The target is bacterial DNA topoisomerase IV subunit A.

Target sequence: MIGLEQKDAPLMIKVAEPKKKLLVASEQGKGFIVTEEEVMAQTKGGKQILNPGKGKARVCVPVEGDHVAVIGTGRKLLVFPLDQIPDMKRGQGVTLQKYKGGTLSDAKTFTLAEGLSWQMGSKVRLEEDMTPWLGNRAGTGKLPPVGFPRSNVFGEV

Starting binder: MKKLKILIVVPMPPEGNEESGGLFAFPFEIPKGEPVEIAFPFKVDEKILEFVEEELKKFGAKAKFIR

Computed backbone of the complex, before any changes:
Amino acid sequence: MIGLEQKDAPLMIKVAEPKKKLLVASEQGKGFIVTEEEVMAQTKGGKQILNPGKGKARVCVPVEGDHVAVIGTGRKLLVFPLDQIPDMKRGQGVTLQKYKGGTLSDAKTFTLAEGLSWQMGSKVRLEEDMTPWLGNRAGTGKLPPVGFPRSNVFGEV
Amino acid sequence: MKKLKILIVVPMPPEGNEESGGLFAFPFEIPKGEPVEIAFPFKVDEKILEFVEEELKKFGAKAKFIR
């Protein structure tokens, strides 16, 4: 069943926090960081922030911490520093992860020293040491920790 | 006297020769007790409109979608 998975429609509705940032990305694994202030500084009627050349918009998440984890539908996880992602006002962004097959599934920002967490049913799992997955932007990554959700998403944690 | 500033980000449908759309961001200031008029410059899926409406209720706002 294809139905409405939690990632079919990347929606965000929140109280604006001008000093906060968002990470946006498309299925092709291109993305960028945009400040909420930049998003709010626009004409009446709104503004297009992500304009992918190919594939759907996939990720719109708040930026917290100092690193990002990206995972593809091909089940490859890559971690890299957030400072490798440019701040942009709008556009396609830069390559976050490369795929041999599949597309970007999910992304999550986090503080490397605290570890990466994800939802597992009703529980939250924490991997305290993500160094084995650490690489550079535009890498492919490798299989996630044993037990990572087969859905290839982090969930709401 | 405080106004609530809301950020809404929704998917856009494809346009022209493009295979997919992107993300559209729409900032709002919500005055207390008045409907929030929202005009998207493209057709938005009814499910997305329902979601936006329900979420705005959590902020004490009532949506009125135009166009």

All structures and binding effects described here are predicted by computation, and none has been measured.

The first round introduces F24Y in the binder's second strand, where Phe24 rests against target Gly46, Lys47 and Gln48. The substitution is predicted to be neutral, so the starting design remains the template. Tyrosine touches the same residues, and its hydroxyl appears to add nothing.

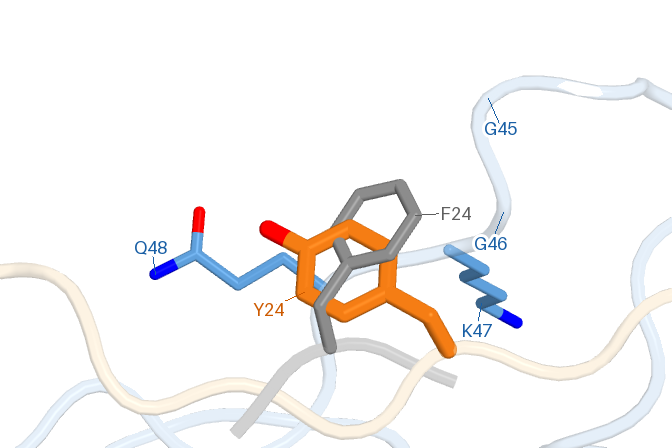
F24Y is shown with target Gly45 to Gln48, the old side chain in gray, the new in orange and the target in blue. These views use one predicted model apiece and draw its polar contacts as dashes; the text goes by what most predictions agree on, which may be fewer bonds.

Round 2 tests F51L in the binder's helix, where Phe51 packs against target Leu11 and Ile13. This too is predicted to be neutral and is not kept. Leucine only grazes those residues and target Leu4, suggesting that a smaller hydrophobic group suffices in this pose.

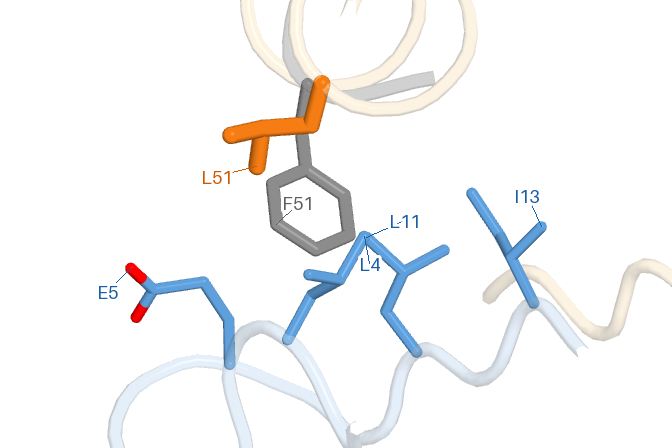
F51L is shown with target Leu4, Leu11 and Ile13.

In round 3, E18D/F24L alters a loop glutamate with no lasting target contact and the phenylalanine lying along target Gly46 to Lys47 and Gln48. The predicted effect is neutral, leaving the template unchanged. Asp18 stays clear of the target and Leu24 preserves the packing, so an aromatic ring seems dispensable here.

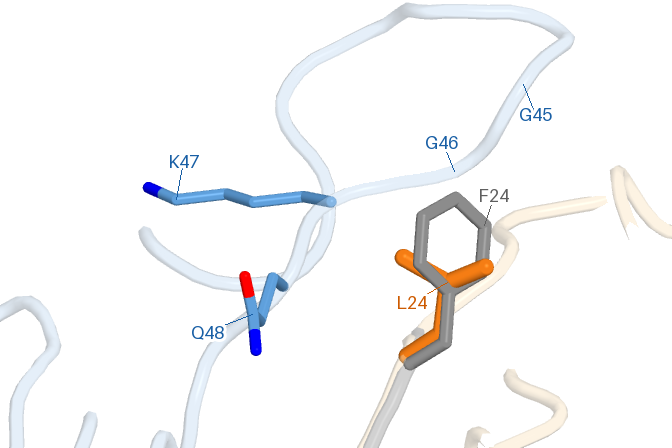
F24L is shown with target Gly45 to Gln48.

Round 4 combines P27T/V52A. Binder Pro27, in the second strand, touches target Met40, while Val52, in the helix, touches target Ile13. The pair is predicted to be beneficial and becomes the template. Thr27 retains Met40 and adds a hydrogen bond to the backbone of target Ala41, whereas Ala52 only brushes Ile13. Threonine offers hydrogen-bond donors that proline lacks and suits strands, although either substitution could be responsible.

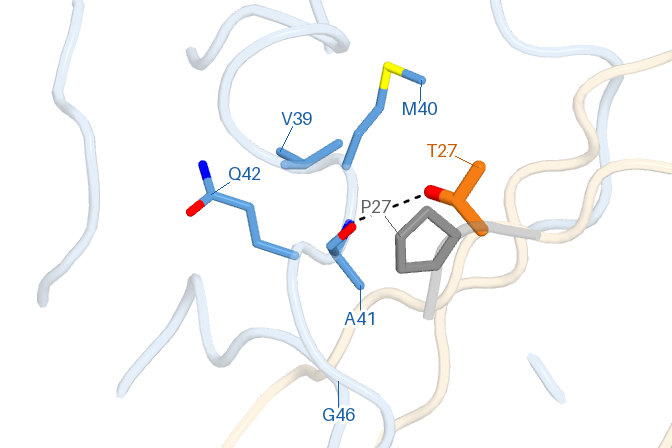
P27T is shown with target Val39 to Gln42.

L23M/L56A follows in round 5. Binder Leu23 pairs its backbone with target Ile49 and Leu50 and also packs against Leu11, Val24 and Ala57; the helix's Leu56 touches target Ile13. Predicted to be deleterious, the combination is discarded. Met23 keeps leucine's partners and reaches target Cys60, but Ala56 loses Ile13. That lost packing or methionine's greater flexibility may explain the cost.

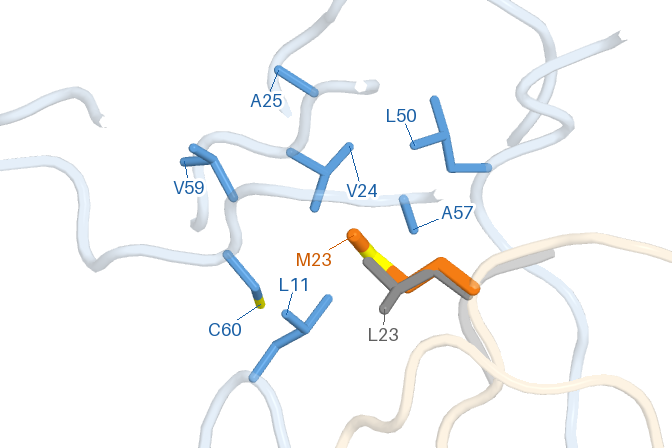
L23M is shown with target Leu11, Val24, Leu50, Ala57 and Cys60.

Round 6 makes F42G, at a binder loop residue with no steady target contact. It is predicted to be beneficial and joins the template. Gly42 makes no steady contact either, but binder Gly21 gains a backbone hydrogen bond with target Gly55, and binder Pro11 meets target Ala9 and Pro10. Other contacts disappear, so the cause is unclear; a freer loop may let the binder settle differently.

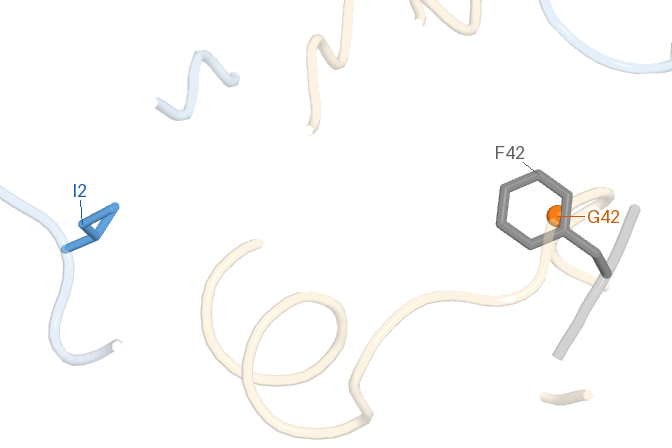
F42G is shown with target Ile2.

Round 7 brings V9I/F26Y. In the binder's first strand, Val9 pairs its backbone with target Met12 and packs against Met12 and Cys60, while Phe26 lies over target Gly45 and Gly46. The pair is predicted to be strongly beneficial and is carried forward. The pose shifts: Ile9 keeps valine's contacts and adds a backbone hydrogen bond with target Leu11, while Tyr26 loses steady contact. Isoleucine may fill the hydrophobic site better, though neither substitution is tested alone.

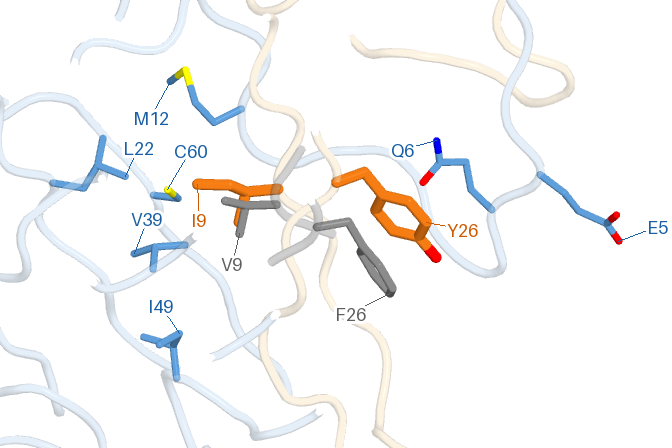
V9I/F26Y is shown with target residues including Met12, Ile49 and Cys60.

In round 8, K5T/G21V replaces a strand lysine that backbone-pairs with and packs against target Ala16, and a loop glycine that skims target Gln48, Pro52 and Gly55 to Ala57. The prediction is deleterious, and the template stands. Thr5 holds Ala16, and Val21 forms backbone hydrogen bonds with Gly55 and Ala57 and touches Lys56. However, the pose moves and binder Leu7 and Ile8 lose packing, perhaps outweighing those gains.

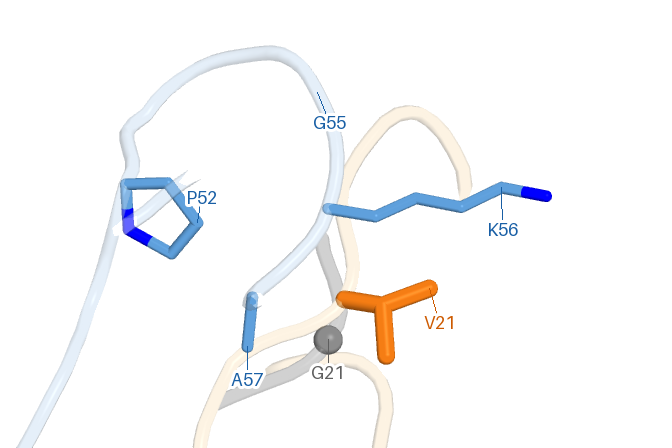
G21V is shown with target Pro52, Gly55, Lys56 and Ala57.

Round 9 examines A39D/F51R. Binder Ala39, in the third strand, pairs with the backbone of target Ile2, and Phe51 now sits against target Met12, Lys14, Pro62 and Val157. The pair is predicted to be strongly deleterious and is dropped. Asp39 keeps the backbone bond, but Arg51 trades the ring's contacts for a salt bridge with target Glu156, probably poor compensation for vacating a largely nonpolar patch.

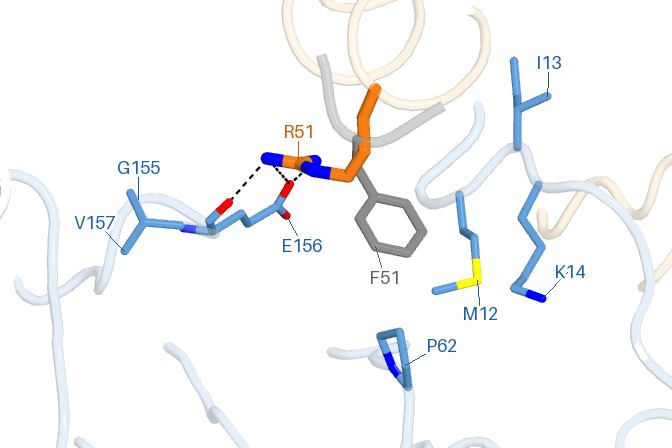
F51R is shown with target Met12, Lys14, Pro62, Glu156 and Val157.

F24Y/F51R, in round 10, changes the same helix phenylalanine along with Phe24, which now touches target Thr43. A strongly deleterious effect is predicted, so neither is retained. Tyr24 moves to target Lys47 and Gln48, and Arg51 again turns to Glu156. Because F24Y was neutral earlier, albeit in another pose, arginine is the likelier cause.

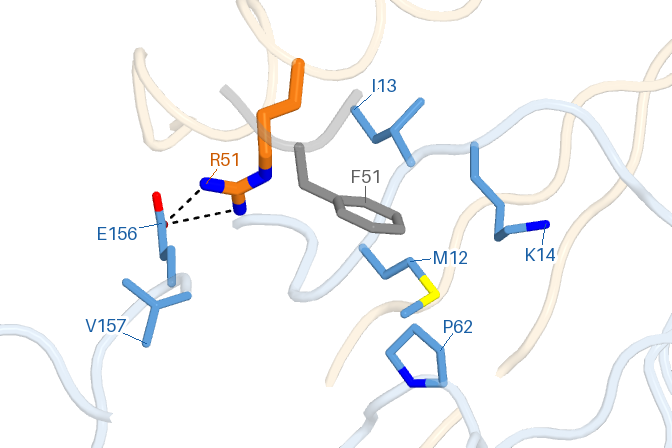
F51R is shown with target Met12 to Lys14, Pro62, Glu156 and Val157.

Round 11 tests V10I/T27E, where binder Val10 contacts target Pro10 and Thr27 contacts target Met40. This is predicted to be strongly deleterious, and the template is unchanged. Ile10 only grazes target Pro10 and Leu11, while Glu27 stays on Met40. The pose shifts and binder Ile9 loses its backbone bond to Leu11, suggesting that added bulk or charge disturbs the strand pairing.

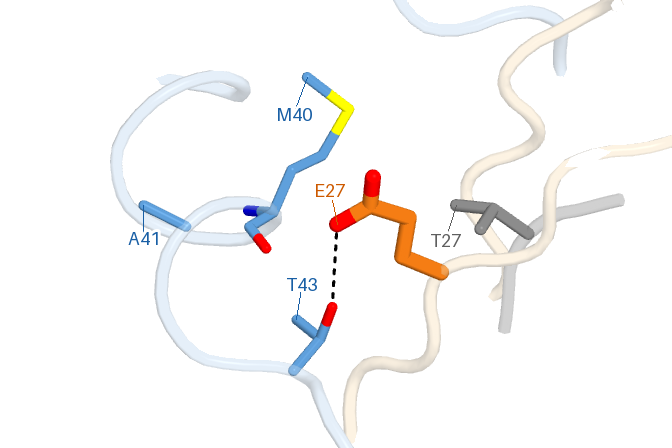
T27E is shown with target Met40, Ala41 and Thr43.

Round 12 pairs V10I/F51R, changing the valine against target Pro10 and the ring on the target's Met12 patch. Also predicted to be strongly deleterious, it is set aside. Ile10 keeps Pro10 this time, while Arg51 leaves the patch for target Glu156, pointing again to lost hydrophobic packing.

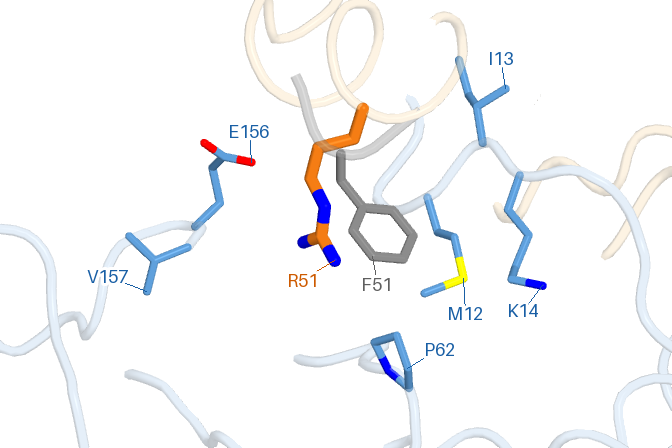
F51R is shown with target Met12, Pro62, Glu156 and Val157.

In round 13, I6V/S20I alters a strand isoleucine packed on target Val15 and a loop serine lightly touching target Gly53 and Gly55. The predicted effect is deleterious, and the template stays. In a shifted pose, Val6 only skims target Lys14 to Ala16, and Ile20 brushes target Gln48. Shortening position 6 may loosen the strand, with little gained in the loop.

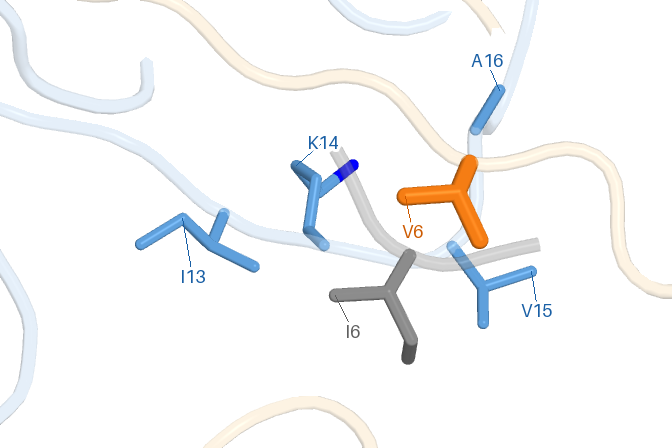
I6V is shown with target Ile13 to Ala16.

Round 14 makes F51R alone, replacing the ring against target Met12, Lys14, Pro62 and Val157. It is predicted to be deleterious, though less so than the pairs containing it, and is not adopted. Arg51 makes only faint contact with target Glu156. Arginine thus carries a cost of its own, consistent with a preference for hydrophobic residues, while its earlier partners may have added to it.

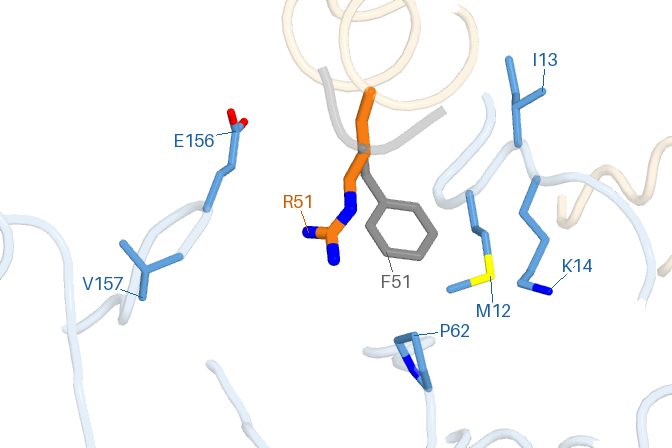
F51R is shown with target Met12, Lys14, Pro62 and Glu156.

Round 15 introduces I8V/A52V. Binder Ile8 spans target Leu4, Pro10 and Ile13, and Ala52 now packs on Ile13. The pair is predicted to be strongly deleterious and is discarded. Both valines touch Ile13, but Val8 loses Leu4 and Pro10, and the pose shifts. Lost reach at position 8 or crowding at 52 could be responsible.

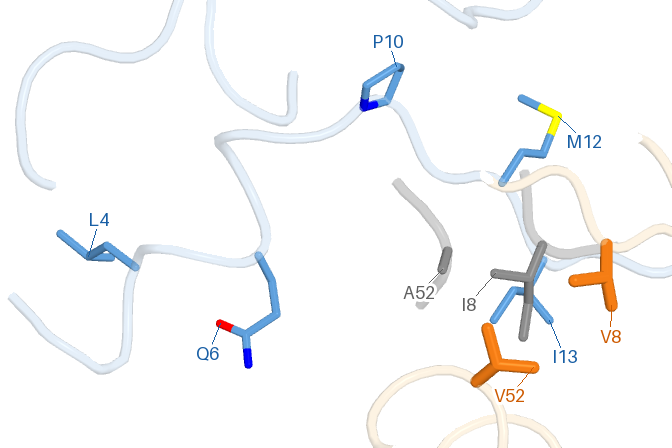
I8V/A52V is shown with target Leu4, Pro10 and Ile13.

G22R/L23M is tested in round 16. Binder Gly22 skims target Gln48, Leu50, Pro52 and Ala57, while Leu23 packs against target Val24, Leu50 and Ala57. The prediction is strongly deleterious, so the template is retained. Arg22 hydrogen-bonds to Gln48 and touches target Asn51, and Met23 adds target Leu11 and Ile49, with backbone bonds to Ile49 and Leu50. These gains do not explain the outcome, but the pose shifts and binder Pro11, Pro14 and Phe24 lose existing contacts.

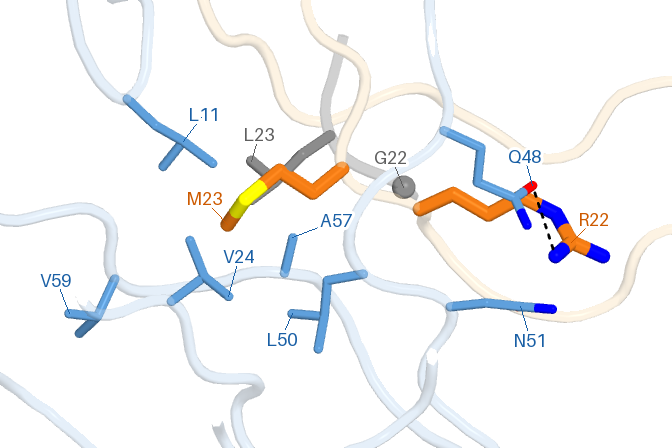
G22R/L23M is shown with target Val24, Gln48, Leu50, Asn51 and Ala57.

The best design is the round 7 template, carrying V9I/F26Y/P27T/F42G/V52A, with a confidently modelled interface and much better predicted binding than the start.

Final binder: MKKLKILIIVPMPPEGNEESGGLFAYTFEIPKGEPVEIAFPGKVDEKILEFAEEELKKFGAKAKFIR

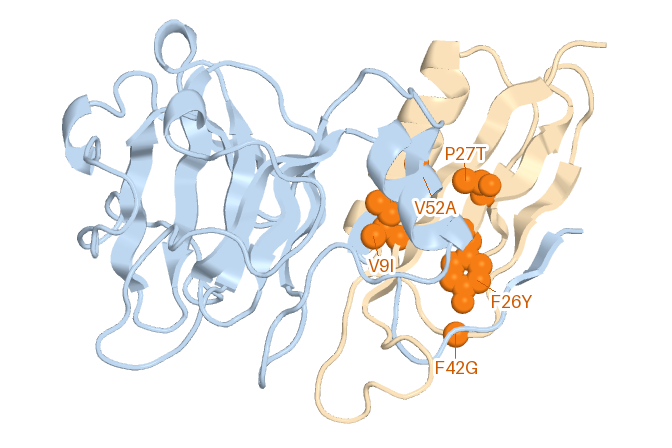
The final complex is shown with the target in pale blue, the binder in pale orange and substituted side chains as orange spheres.

Against this target, the predictions favor a binder strand, positions 5 to 9, that pairs its backbone with target Leu11 to Ala16 and carries hydrophobic side chains, with isoleucine at 6, 8 and 9. Binder Leu23 covers target Val24, Leu50 and Ala57, Thr27 meets target Met40, and the third strand pairs with target Ile2. In the helix, the predictions favor a hydrophobic residue at 51 and alanine at 52, flanked by salt bridges from binder Lys47 to target Asp106 and from binder Glu55 to target Lys14. Glycine is favored at 42, and position 24 appears tolerant in the starting pose.

Arginine at 51 is the clearest thing to avoid. On the weaker evidence of paired substitutions, the predictions also disfavor shortening 6 or 8, enlarging 10 or loop positions 20 to 22, methionine at 23 and glutamate at 27. New contacts seem of little value when they displace the packing along the first strand.